Nanobody substitutions against ferrous iron transport protein A

The starting design is a 125-residue nanobody (VHH) that takes up no reliable position on its target, bacterial ferrous iron transport protein A. Nothing here rests on a binding experiment: every structure and every effect is a prediction.

Target sequence: MEGRVVLLNGDMVGVRLNDSSYSVFRMIDQLKQVPVEIGDSFIGSLSTTGPQLLLHCRTQQWVEVRIKLARSQIAAKTKRFIRSSTPRLAH

Starting nanobody: EVQLQASGGGFVQPGGSLRLSCAASGYTSSIAAMGWFRQAPGKEREFVSAISYDDDDTTYYADSVKGRFTISRDNSKNTVYLQMNSLRAEDTATYYCAPGRRRGYSGSGSRYIYWGQGTQVTVSS

Backbone model:
């Protein structure tokens, strides 16, 4: 499954999926410092909550994440969820 | 540059087994993980399994293959295997492998992943 980045807040990433739903994940491996940008694509198990390993297409790096919100049909709920989450990125 | 060769596909009956191999050559020192994806005709490419080259070789599986597929690697980081057991018709797809790179490796600006030819798995009664 592929998701295109439409929202960013620190280590929280919101993606739009090919079925027009949304998922939100938190990047876990902060030491790898994958440079995520709006419009980037991730490929992986984007619709299953919990720990996942995603492929960041632009950099060809595998990124350890935690899917926090899976396949939400409501863009406003996705945006509110990502804004209300506390970033966990170190300094 | 890294060259990936996926192999080991074939025809099997439901309930059968296959073992896929992904051999990496060239600039392999940048590789810190390996993963398998698959794509059936008319469907999106989906994640199957991955192995991270940390101290414990952490493994990841899509829910659809947990308990049936096992990913492993040799210690050289050159080859990753996918043991596929209890195969089903819905496992029919072209299987591709993709590398994960070490921190600090930057792509040359390309947004494309070169997936190569892949290896065909066909599960048919």
């Amino acid at each position: 499954m592929e998701g295109r980045v439409v929202l960013l807040n620190g280590d929280m990433v919101g993606v739009r999926l090919n079925d027009s739903s949304y998922s939100v994940f938190r990047m876990i491996d902060q030491l790898k410092q994958v440079p995520v940008e709006i419009g980037d694509s991730f490929i992986g198990s984007l619709s299953t909550t919990g720990p996942q390993l995603l492929l960041h297409c632009r950099t060809q790096q595998w990124v350890e994440v935690r899917i926090k919100l899976a396949r939400s049909q409501i863009a406003a709920k996705t945006k509110r969820f990502i804004r209300s989450s506390t970033p966990r990125l170190a300094h | 540059e890294v060259q990936l060769q996926a192999s080991g596909g074939g025809f099997v009956q439901p309930g059968g087994s296959l073992r896929l191999s992904c051999a990496a050559s060239g600039y392999t020192s940048s590789i810190a993980a390996m993963g398998w994806f698959r794509q059936a005709p008319g469907k999106e490419r989906e994640f199957v399994s991955a192995i991270s080259y940390d101290d414990d070789d952490t493994t990841y599986y899509a829910d659809s293959v947990k308990g049936r597929f096992t990913i492993s690697r040799d210690n050289s980081k050159n080859t990753v295997y996918l043991q596929m057991n209890s195969l089903r018709a819905e496992d029919t797809a072209t299987y591709y492998c993709a590398p994960g790179r070490r921190r600090g490796y930057s792509g040359s600006g390309s947004r494309y992943i070169y997936w190569g030819q892949g290896t065909q798995v066909t599960v048919s009664s």

Residues are numbered sequentially along each chain, not by an antibody scheme. Each variant is made from and compared with the template, the best design so far, and its substitutions are kept only if it becomes the template.

P99E/R103N/R111K changes CDR3 residues that, without a settled pose, have no assignable partners. The variant is expected to hurt. It has no settled pose either, so contacts cannot explain the result.

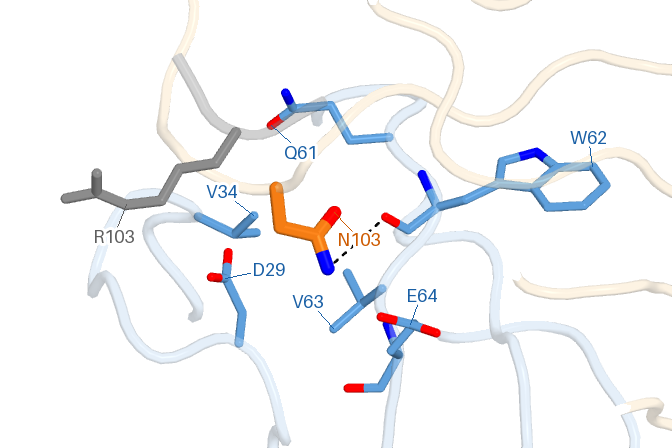
R103N near target Asp29, Gln61 and Trp62, with the old binder laid onto the new pose; in close-ups the old side chain is gray, the new one orange and target residues blue. In every panel, a dashed line is a polar contact in that particular model; the text counts only contacts that most of the models share.

A98V/G100L/R103D enlarges two small CDR3 residues and reverses a charge, again at positions with no known partners. It is inferior by the score, and its placement on the target remains uncertain.

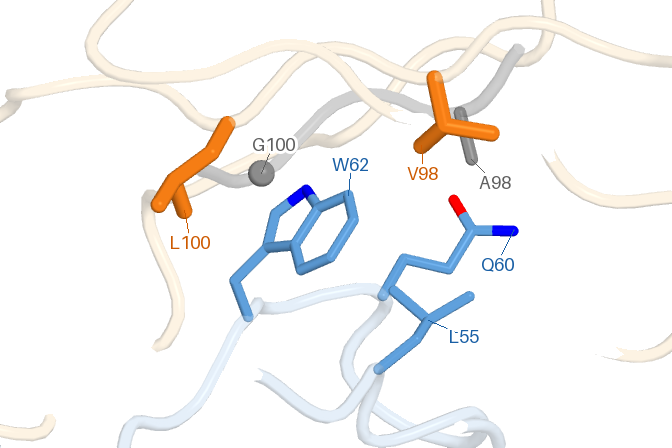
A98V/G100L with target Leu55, Gln60 and Trp62.

S52K/Y112D puts a positive charge in CDR2 and a negative one in CDR3 of the still unplaced nanobody. The pair is predicted to be beneficial, and this variant becomes the template. A defined pose appears, in which binder Lys52 forms salt bridges with target Asp29 and Glu64 and lies against Leu53 and Glu64. Binder Asp112 only grazes target Gln60. The lysine, pairing with the target's acids, is the likelier cause, though neither substitution is tested alone.

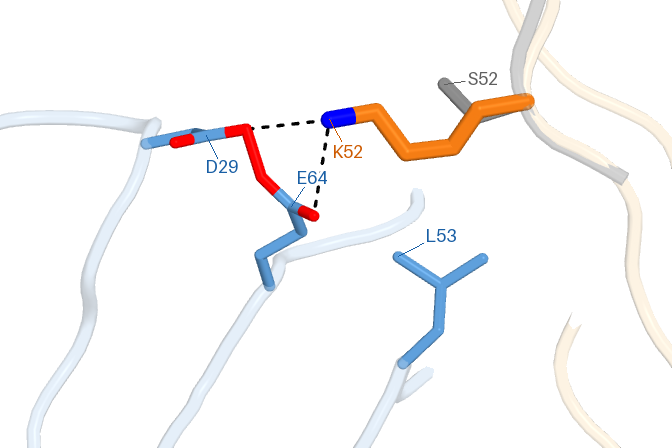
S52K with target Asp29, Leu53 and Glu64.

In G35A/A50V/G104D, CDR1 Gly35 starts out brushing target Trp62, CDR2 Ala50 rests against the same residue, and CDR3 Gly104 skims target Gln61. The combination is predicted to be neutral and is not kept. Binder Ala35 now meets Trp62 more fully and Val50 reaches target Leu53 as well, while Asp104 has no lasting partner. Binder Lys52 loses its packing against target Glu64, which may offset the added hydrophobic contact.

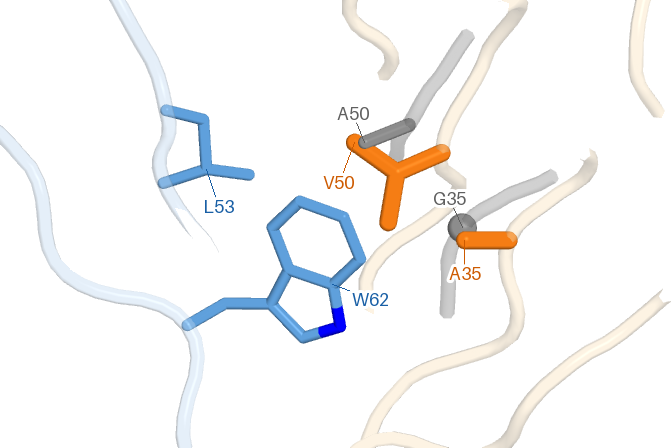
G35A/A50V with target Leu53 and Trp62.

P99Y/G100T alters the start of CDR3, where Pro99 makes a backbone hydrogen bond to target Trp62 and Gly100 lightly touches target Gln60 and Trp62. It is predicted to diminish binding sharply. The defined pose disappears. Proline restricts the backbone and glycine allows unusual turns, so together they may shape the loop to fit this target strand.

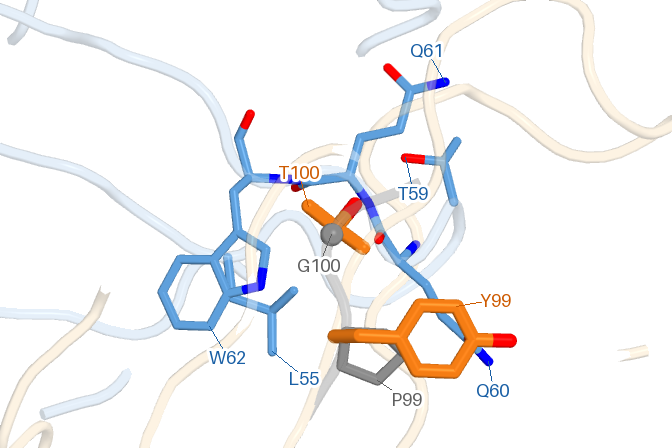
P99Y/G100T, with the variant laid onto the earlier pose, near target Gln60, Gln61 and Trp62.

R102E/G109S replaces CDR3 residues at the margin of the interface, Arg102 just reaching target Gln61 and Gly109 just reaching target Arg58. The change is predicted to be harmless, and the template stays. Binder Glu102 makes a backbone hydrogen bond to Gln61, Ser109 has no stable contact, and framework Tyr60 gains contact with target Glu64. The tolerated charge reversal suggests that side chain 102 matters little in this pose.

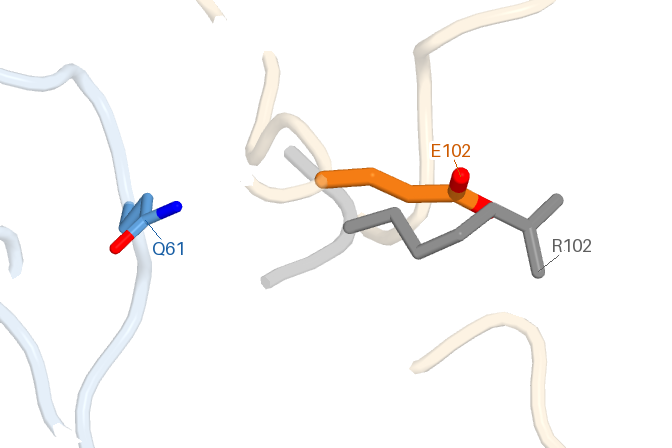
R102E with target Gln61.

K52Y/R101E/R102F exchanges the lysine that bridges target Asp29 and Glu64, along with Arg101, which lies against and hydrogen-bonds to target Gln60, and the marginal Arg102. This variant is predicted to be deleterious. It cannot be placed reliably. Tyrosine cannot form the lysine's salt bridges, a plausible cause, although the CDR3 substitutions may contribute.

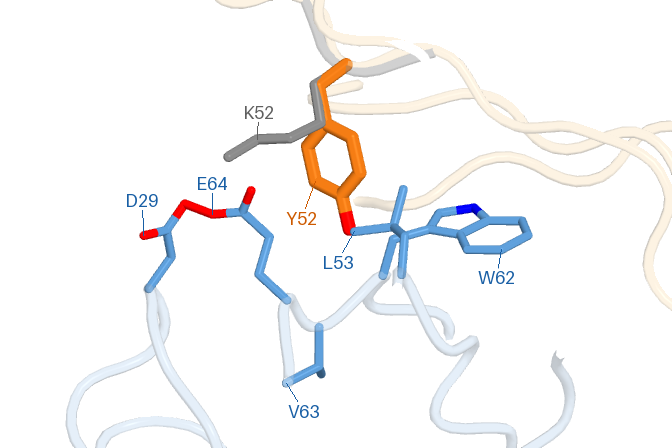
K52Y, with the variant laid onto the earlier pose, near target Asp29, Leu53 and Glu64.

G35E/S108G changes binder Gly35, beside target Trp62, and CDR3 Ser108, which has no regular partner. It is expected to hurt badly, and no dependable pose remains. A carboxylate at position 35 would probably be shut away from water against hydrophobic target residues, with nothing to balance its charge.

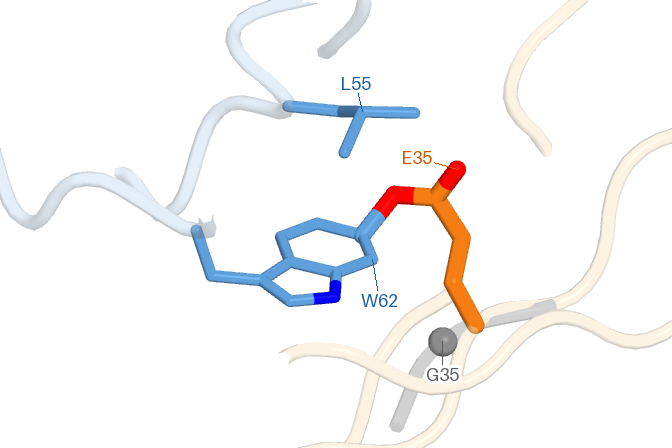
G35E with target Leu55 and Trp62.

G35K/S108N/I113V changes the same positions and also shortens CDR3 Ile113, which rests on target Leu55 and Cys57. By the score it is far inferior. The pose is again lost. Since variants with either charge at position 35 fare badly, the likely trouble is fitting any long, charged side chain there.

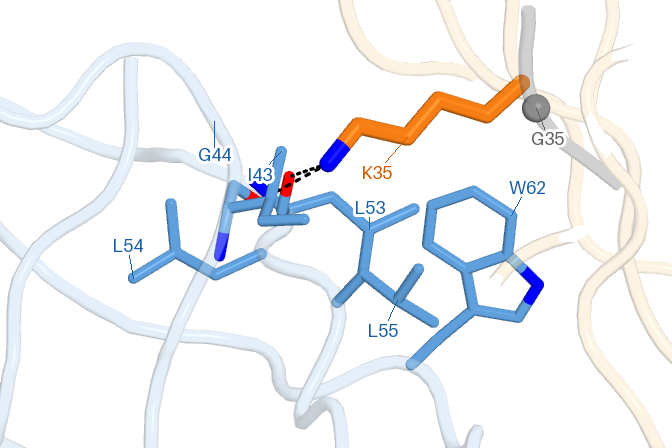
G35K with target Ile43, Leu53, Leu55 and Trp62.

R102N/R103K/I113F involves the marginal Arg102, the Ile113 that meets target Leu55 and Cys57, and Arg103, which lies along target Gln33 and hydrogen-bonds to its backbone. It is expected neither to help nor to hurt and is not carried forward. Binder Asn102 and Lys103 only brush target Gln61, while Phe113 keeps Leu55 and trades Cys57 for Gln60. Either the Gln33 contact is worth little or the larger ring makes up for it.

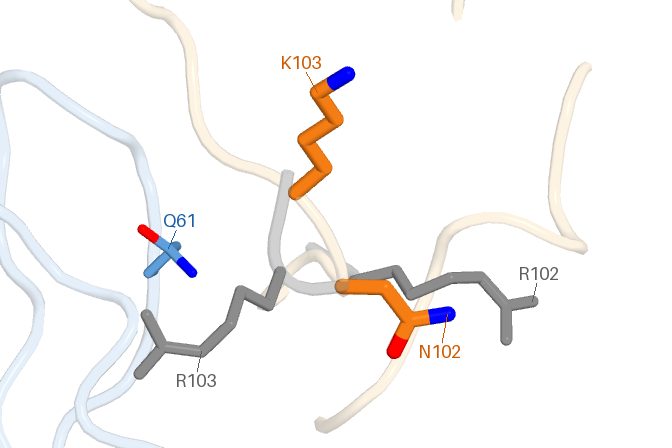
R102N/R103K near target Gln61, with the old binder laid onto the new pose.

P99D/G100L replaces the proline whose backbone bonds to target Trp62 and the glycine next to it. The pair is predicted to be very harmful. The nanobody has no clear position, as with P99Y/G100T. A similar result from such different side chains points to loop shape or limited room, without showing which position matters more.

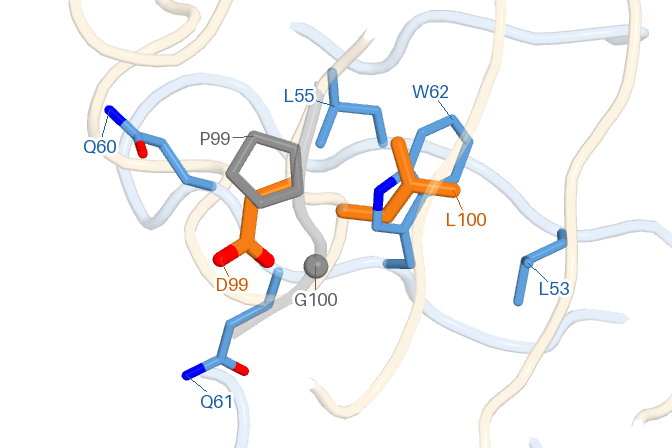
P99D/G100L, with the variant laid onto the earlier pose, near target Leu55, Gln60 and Trp62.

K52Y/R103T removes binder Lys52 from between target Asp29 and Glu64, and binder Arg103 from target Gln33. It is predicted to diminish binding, and the pose becomes uncertain. Both variants carrying Tyr52 lose their placement, which supports a role for the lysine's charge, though each has other substitutions.

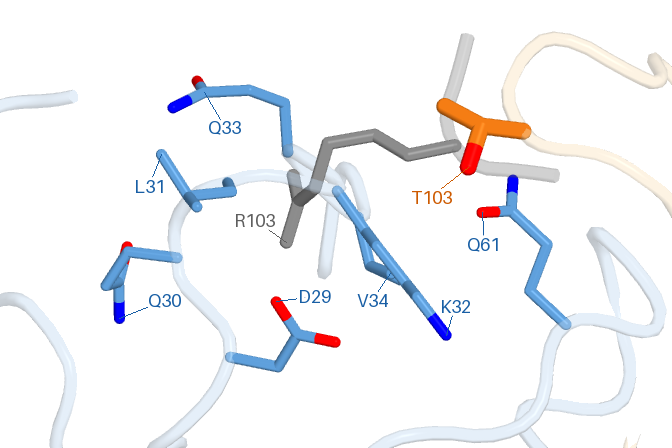
R103T with target residues Asp29 to Val34 and Gln61.

R101E/I113A reverses the charge of the arginine bonded to target Gln60 and trims the isoleucine lying on target Leu55 and Cys57. It is predicted to boost binding greatly and becomes the template. The pose shifts. Binder Glu101 forms a salt bridge and a backbone-to-backbone hydrogen bond with target Lys32, plus a backbone hydrogen bond to Gln61, while Ala113 hardly reaches target Gln60. Framework Arg45 gains a salt bridge with target Glu2 and contact with Ile43 and Cys57. In exchange, binder Ala33 and Phe37 leave target Trp62, and Phe37 also leaves Ile43. The gain may come from this reseating as a whole, perhaps allowed by the smaller residue 113, and cannot be assigned to either substitution.

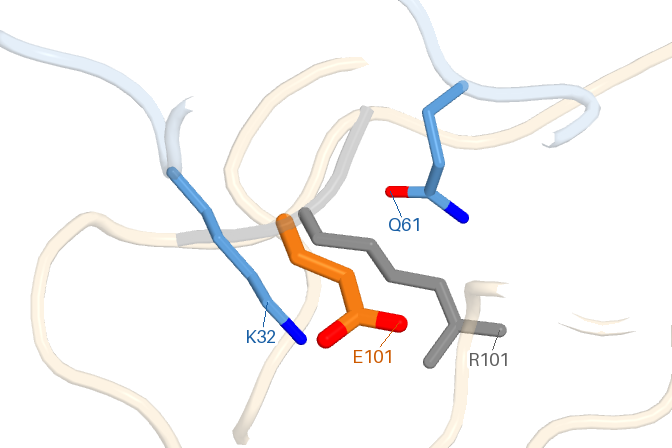
R101E near target Lys32 and Gln61, with the old binder laid onto the new pose.

A50V/R103H acts on the shifted pose, where binder Ala50 touches target Leu53. Binder Arg103 now lies along target Asp29, Gln30 and Leu31, holding Asp29 by a salt bridge and a hydrogen bond to its backbone. The variant is predicted to be strongly deleterious. Val50 adds contact with target Trp62, but His103 only grazes target Lys32. Binder Glu101 loses its backbone bond and packing with Lys32, and Lys52 loses a hydrogen bond to Gln30. Because Val50 was tolerated earlier, the likelier cause is histidine, too short and too weakly charged to hold this target loop.

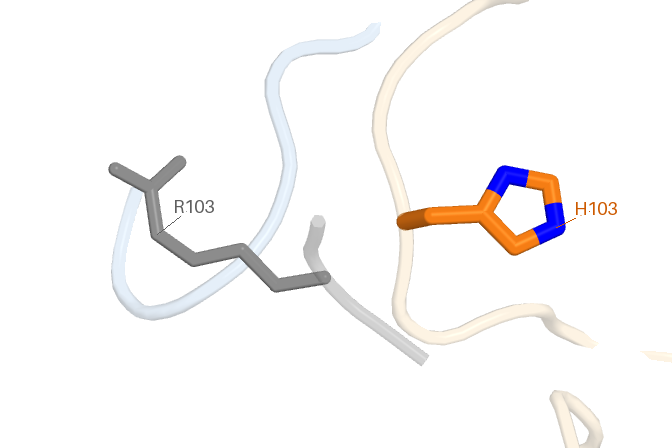
R103H, with the old binder laid onto the new pose and no target residue close enough to draw.

G35F/R102E changes Gly35, still just touching target Trp62, and Arg102, now at the edge of target Leu31 and Lys32. It is expected to hurt a great deal. Binder Phe35 contacts target Leu53, Leu54, Leu55 and Trp62, and Glu102 hydrogen-bonds to Trp62, but the pose moves. Binder Arg45, Phe47 and Ala50 lose their respective contacts with target Cys57, Trp62 and Leu53. The ring suits the patch chemically, yet it probably acts as a wedge that displaces its neighbours.

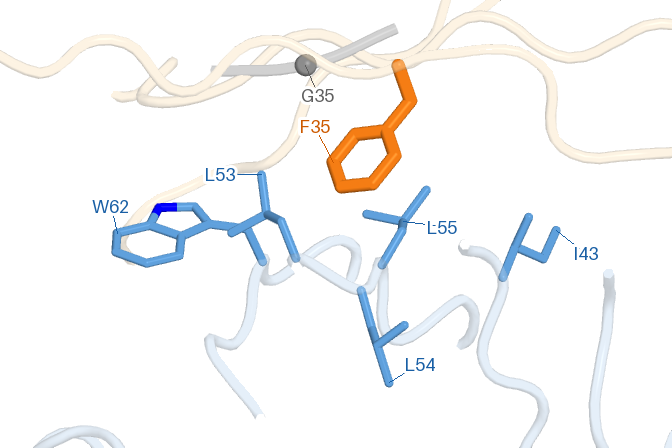
G35F with target Ile43, Leu53, Leu54, Leu55 and Trp62.

A50V/E101R/A113E enlarges the alanine on target Leu53, replaces the glutamate paired with target Lys32, and puts a charge where Ala113 skims target Gln60. This variant is superior by the score and becomes the template. Binder Val50 contacts both Leu53 and Trp62, Arg101 keeps the backbone bond and packing with Lys32, and Glu113 has no persistent partner. Binder Phe37, Lys52 and Tyr105 gain contact with target Ile43, Leu53 and Lys32 respectively, while Arg45, Ala98 and Trp115 lose some packing. The salt bridge at 101 therefore seems dispensable. Valine may fill the hydrophobic patch better, but its mixed history suggests that any benefit depends on the accompanying residues.

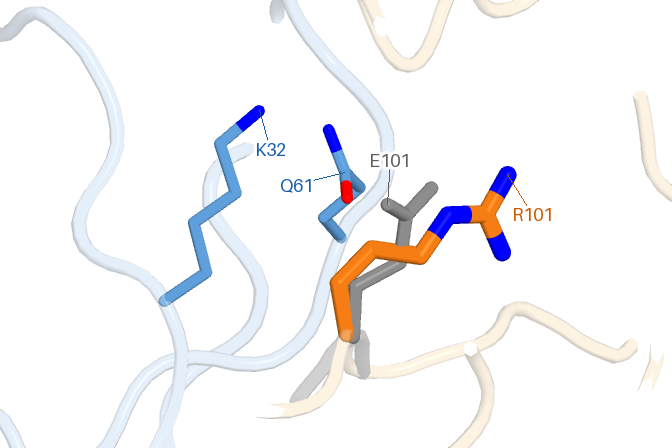
E101R with target Lys32 and Gln61.

G107D/R111K alters CDR3 Gly107, which makes a backbone hydrogen bond to target Lys32, and Arg111, which leans on target Thr59. The pair is predicted to be harmful. Asp107 holds no contact and Lys111 merely brushes target Gln61. Binder Tyr105 loses its packing against Lys32, and the positive charge of Arg101 now sits close to that lysine. Glycine may be what lets the loop wrap around Lys32, although losing Thr59 could also count.

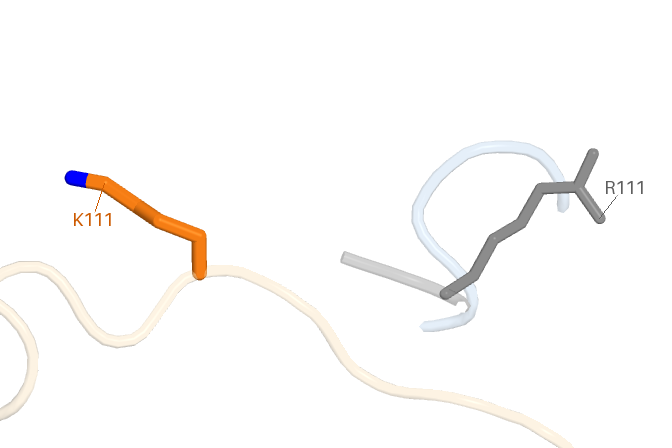
R111K, with the old binder laid onto the new pose and no target residue near enough to show.

G100K/G109Y puts large side chains on Gly100, which lightly touches target Trp62, and Gly109, which has no consistent partner. It is predicted to diminish binding severely. No reliable pose survives. Every variant replacing Gly100 has fared worse, which suggests a need for glycine there, though it is never changed alone.

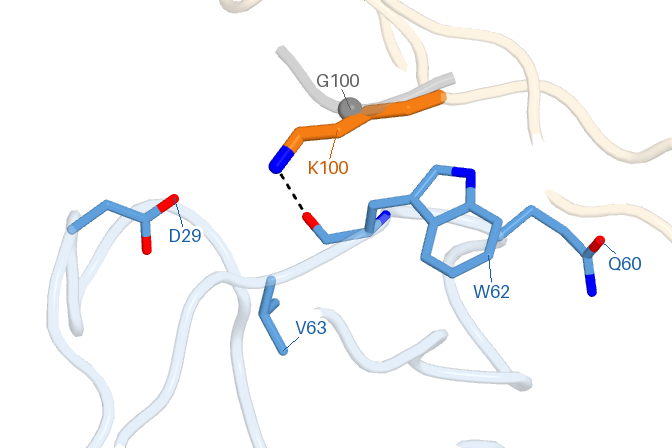
G100K with target Asp29, Gln60, Trp62 and Val63.

The best design overall is the template produced by A50V/E101R/A113E. It differs from the start by A50V/S52K/Y112D/I113E, position 101 having returned to arginine. It is far superior to the start by the score, and its interface is predicted with confidence.

Final nanobody: EVQLQASGGGFVQPGGSLRLSCAASGYTSSIAAMGWFRQAPGKEREFVSVIKYDDDDTTYYADSVKGRFTISRDNSKNTVYLQMNSLRAEDTATYYCAPGRRRGYSGSGSRDEYWGQGTQVTVSS

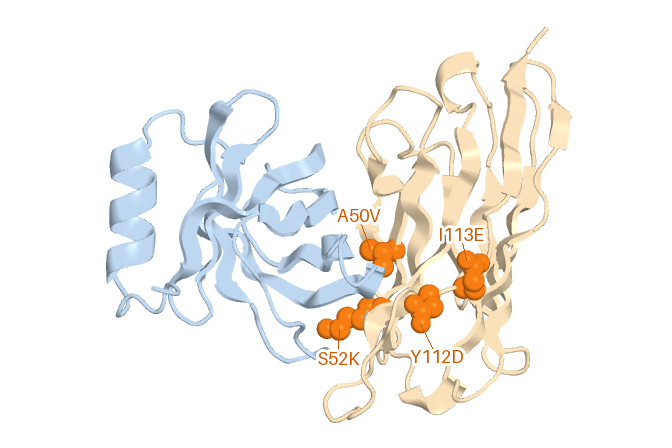
The whole final complex, with the target pale blue, the binder pale orange and side chains that differ from the start as orange spheres.

Against this target, the predictions favor a hydrophobic face laid over the strands, much of it supplied by the framework. Binder Phe37 covers target Ile43 and Leu55, Phe47 covers Ile43, Gly44 and Trp62, and Tyr60 lies along Pro51 to Leu53. A modest hydrophobic side chain at binder position 50 suits Leu53 and Trp62. Around this face they favor long, positive side chains near the target's acids: binder Lys52 at Glu64, Arg45 at Glu2, and Arg103 at the backbone of Asp29.

They also favor a CDR3 that grips through its backbone, with binder Ala98 and Pro99 bonding to target Trp62, and residues 101, 105 and 107 to target Lys32. Position 101 can carry either charge in a suitable setting, and position 113 need not be hydrophobic. Since all substitutions were made in groups, the cautions are inferences: avoid charged or bulky residues at binder position 35, replacement of Pro99, Gly100 or Gly107, tyrosine at 52, and shorter, uncharged or acidic residues at 103.